User: This minibinder targets a Tc1-like transposase DDE domain-containing protein.

Target: MWCIAPKEDAGFVCQMEAVLDVYKRPFDAEYPVVCMDETTKQCTREVQKPIPASPGQSERYDGEYERNGVAHLMVFYTPLESRRTVRIADNHASGEWAEGVRDLVENQYPHAKKITLVMDNLSTHSGASLYRTFEPAVAHALMQKLEFVFTPKHGSWLNMAECEFSVLARQCLDRRIADVPTLTKEIAAWQTHRNENAKPADWRFTTDDARIKLKRLYPKVSCS

Starting design: QSLSERFEERILSQVAEFLRKYLGFDDEQIEEFYEMVKEESGGDPPGSEEFNITLMNYIFAFM

Backbone model:
């Protein structure tokens, strides 16, 4: 079905197909597929700044907004279980990624045989970060429980954690939030509600319905 | 630009790049594809859960 990409784009296709193959796996509680992504949210608070008195006018106050901390957000999202966990940290350094992954393996999925982690290919997202952060025995044990699958550059739409951040933004973060403690409370409430009420992803990989609808748009793929 | 709008814009531009480069879509075909995904998802905007799930299901169908 694909029009053959130029050879210089083979890396994109290879990584895209690897990601899609992972999503096509049937649900298996011992082999969860978890998507991970990171973003930031600037907190801002309203302050009143005095406008100095001048001849004929008394002192006044003007509403203004100030930066009041940056929350660094990391989401772990399991589409087939409709399960998401948001971690909030001071930074997105390799140590915070490593702590998040350890929590995923040891606390979120202690009984999984292998966790497939879908994420972008940042330098901090590697086994080296686990070995820098933890004792070698711990890092090795974590690596035995993990399979890393990387989304390609310019393929962020392949990461369903990006989808969950879009939902979090729309439902919770598209507003002014005064400080990181308040943001943390709001995200925790959002997470609880989403985990209780949102439906698991229903991947329909049979091509018949989709292909019928696509034929109207897609009369001929140009291939040389 | 709101946070959700940033995610929406990134998804749309990268999907459009994919459709052009690997499937040979022109701009009219891309717009029709997005309208089809939006309609199938109950009218939800790009970046919403239903839109993104529907989008991925159509992309999976190309495989």
């Amino acid at each position: 079905m694909w029009c053959i990409a130029p050879k210089e784009d083979a890396g994109f296709v290879c990584q895209m197909e690897a990601v899609l193959d992972v999503y096509k796996r049937p649900f298996d509680a011992e082999y969860p597929v978890v998507c991970m992504d990171e973003t930031t949210k600037q907190c801002t608070r309203e302050v009143q700044k005095p406008i100095p008195a001048s001849p004929g006018q008394s002192e006044r106050y003007d509403g203004e907004y100030e930066r009041n901390g940056v929350a660094h957000l990391m989401v772990f999202y399991t589409p087939l279980e409709s399960r998401r966990t948001v971690r909030i940290a001071d930074n997105h350094a390799s140590g915070e990624w490593a702590e998040g992954v350890r929590d995923l393996v040891e606390n979120q999925y202690p009984h999984a045989k292998k966790i497939t982690l879908v994420m972008d290919n940042l330098s901090t997202h590697s086994g080296a970060s686990l070995y820098r952060t933890f004792e070698p025995a711990v890092a090795h044990a974590l690596m035995q429980k993990l399979e890393f699958v990387f989304t390609p550059k310019h393929g962020s739409w392949l990461n369903m954690a990006e989808c969950e951040f879009s939902v979090l933004a729309r439902q919770c973060l598209d507003r002014r939030i005064a400080d990181v403690p308040t943001l943390t409370k709001e995200i925790a409430a959002w997470q609880t509600h989403r985990n209780e009420n949102a439906k698991p992803a229903d991947w329909r990989f049979t091509t018949d319905d989709a292909r019928i609808k696509l034929k109207r748009l897609y009369p001929k793929v140009s291939c040389s | 630009q709101s946070l959700s709008e940033r995610f929406e814009e990134r998804i749309l531009s990268q999907v459009a790049e994919f459709l052009r480069k690997y499937l040979g879509f022109d701009d009219e075909q891309i717009e029709e594809f997005y309208e089809m995904v939006k309609e199938e998802s109950g009218g939800d905007p790009p970046g919403s859960e239903e839109f993104n799930i529907t989008l991925m299901n159509y992309i999976f169908a190309f495989m």

How does it sit?

Expert: Binder helix 1 stretches from target D174 past W157 to F12. Helix 2 meets target K213 and L214, while helix 3 covers target Y23, W157 and W203. These structures and the binding effects that follow are plausible predictions, not measurements. Each mutant alters the best binder so far, the baseline.

User: Binder F60 touches target L20, Y23 and F205. Describe how F60→R binds compared with the start.

Expert: It is predicted to bind more tightly and becomes the baseline. Arginine keeps target L20 and F205 and trades Y23 for K24, suggesting this site accommodates a polar tip.

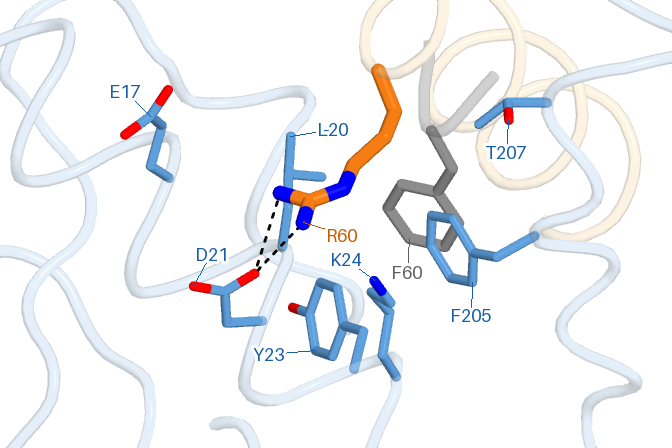
F60→R, old side chain gray and new orange, with target L20, K24 and F205 in blue. Throughout, dashed lines are the polar contacts of just the one model drawn; the text goes by what most predictions agree on, which may be fewer bonds.

User: Binder Q29, E40 and L55 contact target Y218, K213 and W157, respectively. Would Q29→D + E40→L + L55→Y hurt the grip?

Expert: Yes, predicted binding weakens greatly, with no reliable placement. Losing the salt bridge to target K213 may contribute.

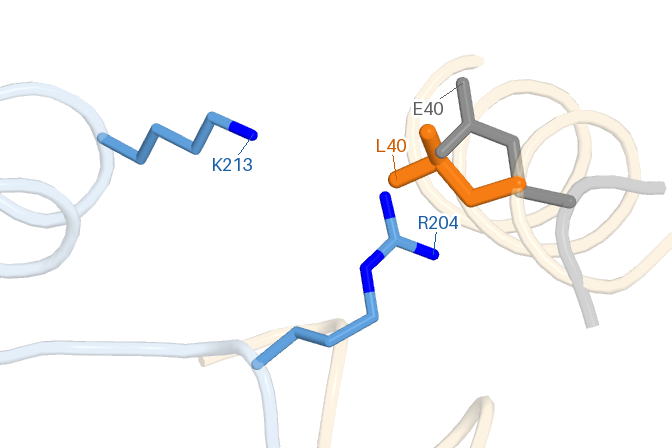
E40→L with target R204 and K213.

User: If the binder carries S2→T + F25→L + I53→L + R60→E, does binding strengthen?

Expert: The old residues touch, in order, target D174, Y218, W203 and K24. Predicted binding instead weakens sharply. Binder L25 loses steady contact, L53 moves to target F205, and binder E60 pairs with target K213, suggesting an unfavorable shift in pose.

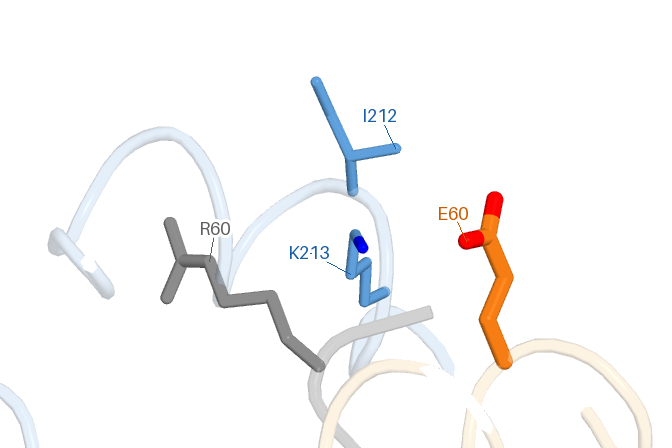
R60→E with target I212 and K213, the old binder overlaid on the new pose.

User: Binder E8, in helix 1, has no steady partner. How does E8→D compare?

Expert: It is expected to bind about like the baseline, so it is not kept. Aspartate reaches target S166 and R170, but these polar contacts may only repay the cost of shedding water.

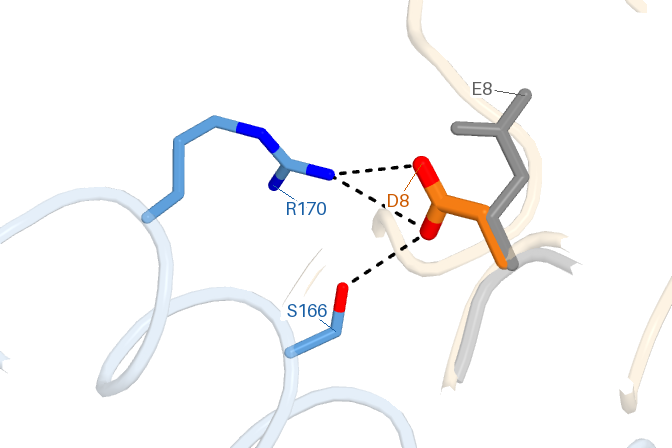
E8→D with target S166 and R170.

User: Would Q14→E + V15→S + R60→N + M63→L weaken the hold?

Expert: Binder Q14 hydrogen-bonds to target G155 and S156; the others touch target W157, K24 and L20, respectively. Predicted binding improves, and all four carry forward. Binder E14 and S15 keep their partners, N60 hydrogen-bonds to target K24, and binder L63 meets target W2 and M16. Those new contacts may help, though no substitution is isolated.

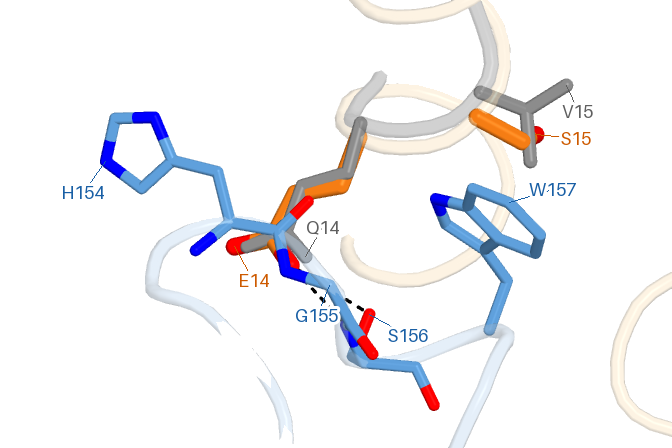
Q14→E + V15→S with target H154, G155, S156 and W157.

User: Binder E8 and L55 only graze the target, I59 touches target W157, and binder L63 touches target W2 and M16. Would E8→D + L55→F + I59→Y + L63→V strengthen binding?

Expert: No, modelled binding is far weaker, with no dependable pose. Larger rings might crowd target W157.

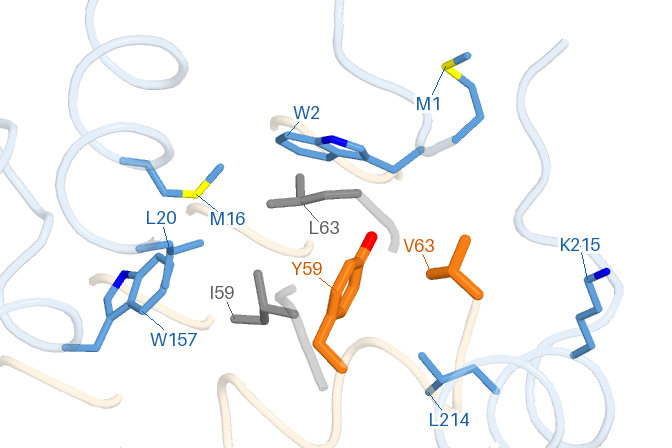
L63→V + I59→Y overlaid on the earlier pose, with target W2, M16 and W157.

User: Binder L23 and F62 touch target W2, and binder M56 sits among target Y23, W157 and W203. Describe how L23→R + M56→I + F62→L fares.

Expert: It binds more tightly in the prediction and becomes the baseline. Binder R23 retains target W2, binder L62 retains only target L214, and binder I56 gains target F205. Branched isoleucine may fit the aromatic pocket better, but the gain belongs to the set.

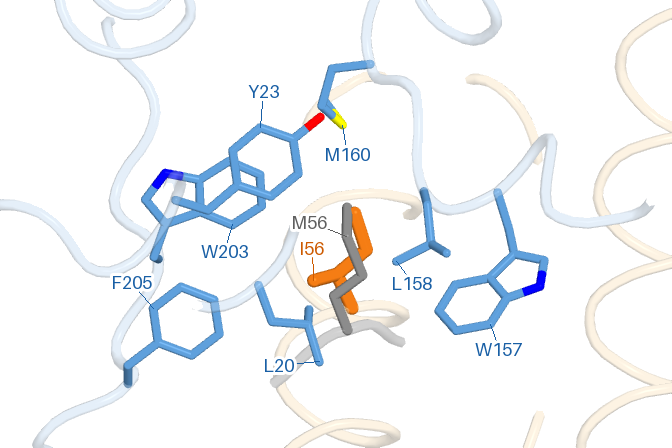
M56→I with target Y23, W157, W203 and F205.

User: Binder L3, I53 and T54 contact target L173, W203 and R204, respectively, and binder I56 fills that pocket. Would L3→E + I53→V + T54→A + I56→F hurt?

Expert: Yes, predicted binding weakens. Binder E3 pairs with target K41 and binder F56 still occupies the pocket, but A54 loses the hydrogen bond to target R204. That loss, or reduced packing by binder V53, may outweigh the gains.

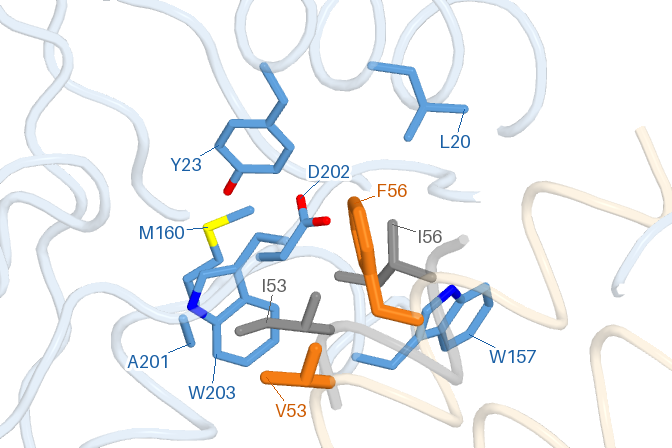
I56→F + I53→V with target Y23, W157 and W203.

User: Binder S4 and E14 hydrogen-bond to target D174 and S156, respectively, and binder F7 lies against target F165. Does S4→A + F7→P + E14→D strengthen binding?

Expert: No, it is predicted to bind much more weakly, without a trustworthy pose. Proline removes an aromatic contact and probably disrupts helix 1, though the other substitutions may contribute.

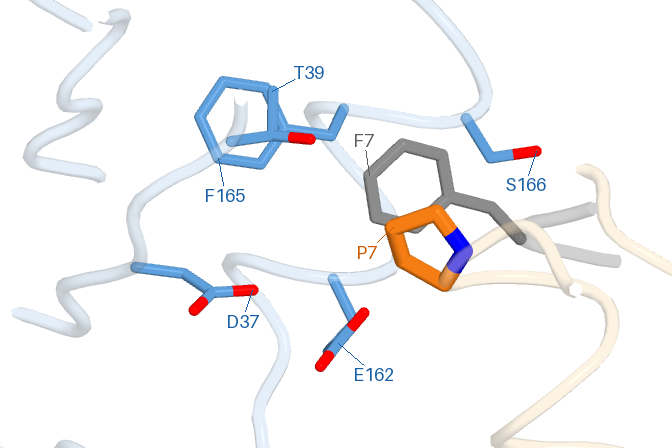
F7→P overlaid on the earlier pose, with target T39, E162 and F165.

User: Binder L3, E8, E17 and E40 meet target L173, R170, H154 and K213, in that order. How does L3→G + E8→D + E17→A + E40→L compare?

Expert: Computed binding is weaker than the baseline's. Binder D8 keeps the salt bridge to target R170, but the other positions lose their side-chain contacts. Those losses seem likelier causes, since E8→D alone is neutral on an earlier baseline.

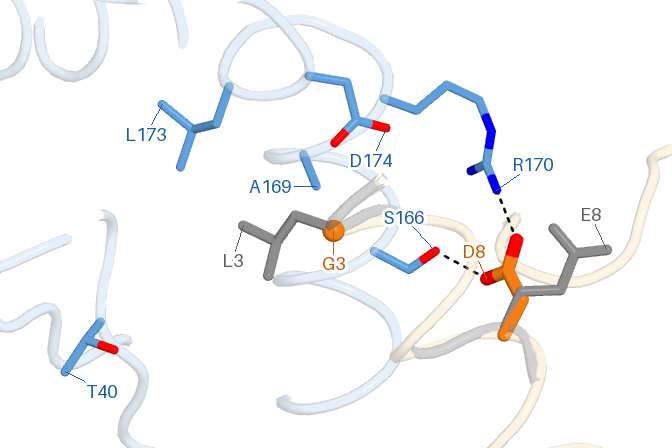
L3→G + E8→D with target S166, R170, L173 and D174.

User: Binder L62, ending helix 3, rests on target L214. Would L62→D loosen the grip?

Expert: Yes, the predicted loss is large. Aspartate leaves target L214 and merely brushes M1 and R211. This spot apparently needs a hydrophobic side chain, such as leucine or phenylalanine.

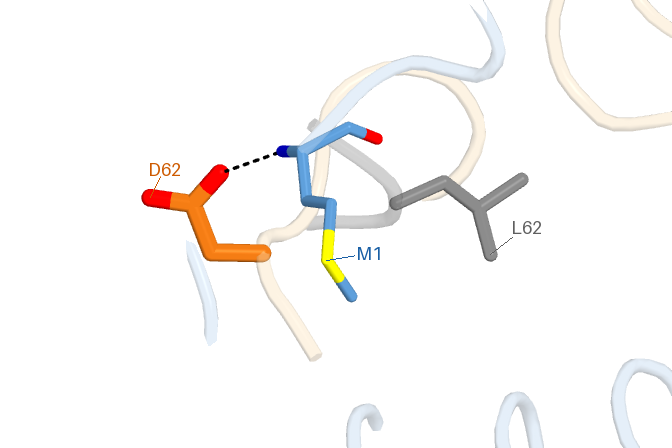
L62→D with target M1, the old binder overlaid on the new pose.

User: With S2→R + S15→W + K21→T + E49→I, would binding get stronger?

Expert: Binder S2 and S15 touch target D174 and W157, respectively. Salt bridges link binder K21 to target D9 and binder E49 to target R84 and R194. Predicted binding weakens instead. The first two positions keep their partners and binder I49 adds packing against target Y77 and M160, but the lost bridges plausibly matter more.

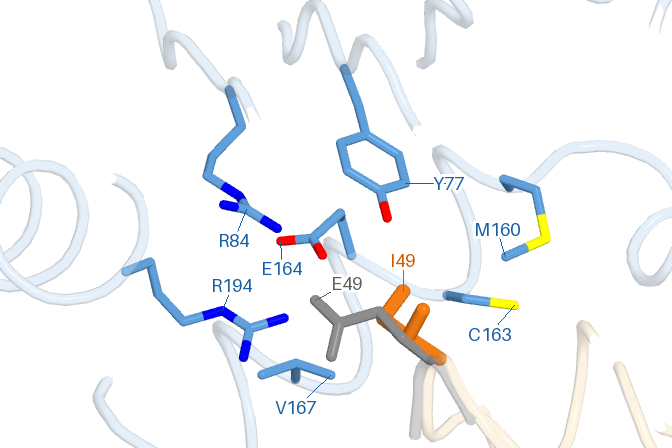
E49→I with target Y77, R84, M160 and R194.

User: Binder K21 and E49 make those bridges, E14 bonds to the target backbone at G155 and S156, and binder A61 touches target A210. Describe how E14→T + K21→L + E49→D + A61→G binds.

Expert: Far more weakly, by prediction. The backbone bonds and the bridges to target D9 and R84 disappear, though the one to R194 survives. Shorter side chains may lack reach, and glycine may loosen helix 3.

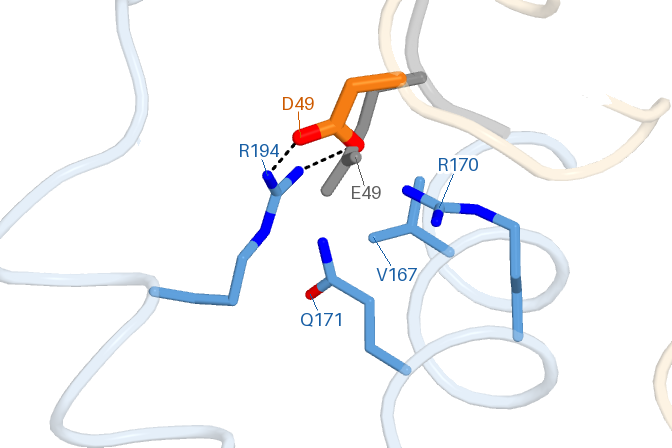
E49→D with target V167 and R194, the old binder overlaid on the new pose.

User: Binder R10 pairs with target E162 and hydrogen-bonds to S156. Would R10→E hurt?

Expert: Yes, it is expected to weaken binding. Both interactions vanish, and glutamate sits near target E162, where like charges probably repel.

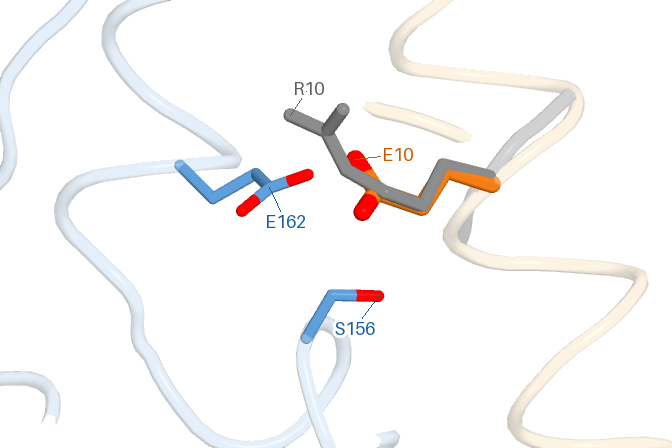
R10→E with target S156 and E162.

User: Binder I11, E14, Y22 and F25 contact target W157, S156, F12 and Y218, respectively. Would I11→V + E14→L + Y22→R + F25→L tighten binding?

Expert: No, predicted binding falls steeply and the placement is uncertain. Leucine cannot make binder E14's side-chain hydrogen bonds, and removing aromatic rings may cost packing.

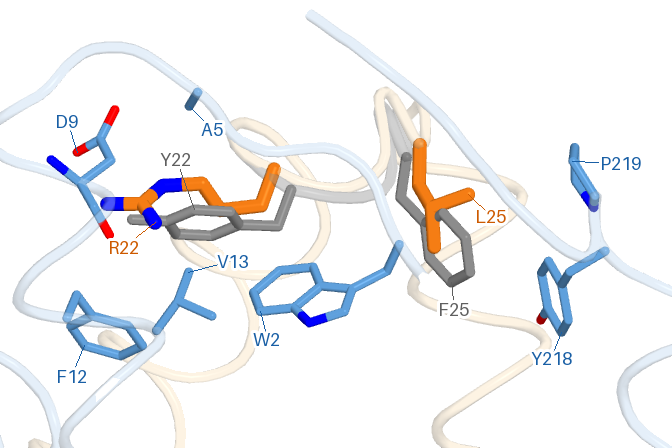
Y22→R + F25→L overlaid on the earlier pose, with target D9, F12 and Y218.

User: Binder F18 and Y22 cover target W2 and F12, while binder F33 and E40 meet target L214 and K213, respectively. How does F18→R + Y22→N + F33→I + E40→D compare?

Expert: Modelled binding is far weaker, with no credible pose to inspect. Polar replacements probably suit the hydrophobic patch around target F12 poorly.

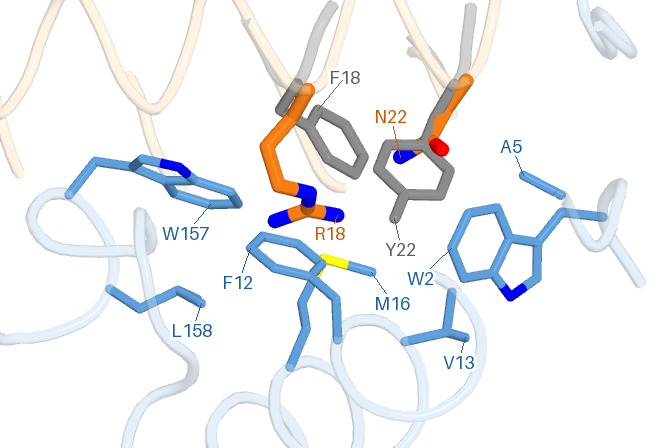
Y22→N + F18→R overlaid on the earlier pose, with target W2, F12, M16 and W157.

User: Which design is best overall?

Expert: The baseline carrying Q14→E + V15→S + L23→R + M56→I + F60→N + F62→L + M63→L. It has a confidently modelled interface and is predicted to bind far better than the start.

Final sequence: QSLSERFEERILSESAEFLRKYRGFDDEQIEEFYEMVKEESGGDPPGSEEFNITLINYINALL

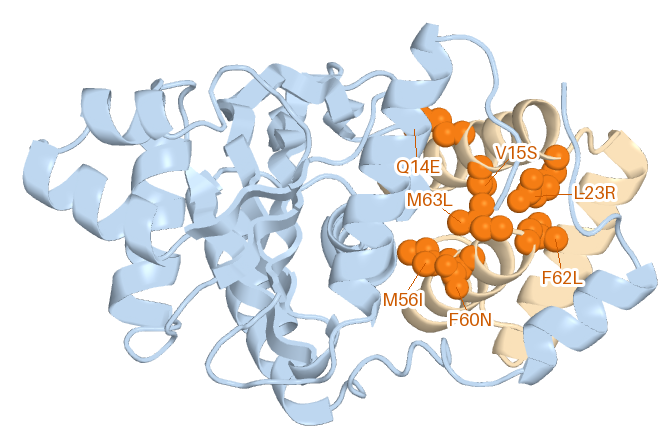
The final complex, target pale blue and binder pale orange, with changed side chains as orange spheres.

User: What does this target want from a binder?

Expert: The predictions favor hydrophobic packing bordered by matched polar contacts. Single substitutions give the clearest evidence: a positive binder residue 10 facing target E162, a hydrophobic residue 62 against target L214, and arginine over phenylalanine at 60, where asparagine also works in combination.

Combined substitutions suggest, less certainly, keeping binder aromatics F7, F18, Y22 and F25, aliphatic L3, I53, I56, I59 and L63, hydrogen bonds from E14, and salt bridges from K21, E40 and E49. The predictions disfavor acids at binder positions 10 and 62, and probably also proline in helix 1, larger rings at 55 and 59, and trading salt bridges for hydrophobic side chains.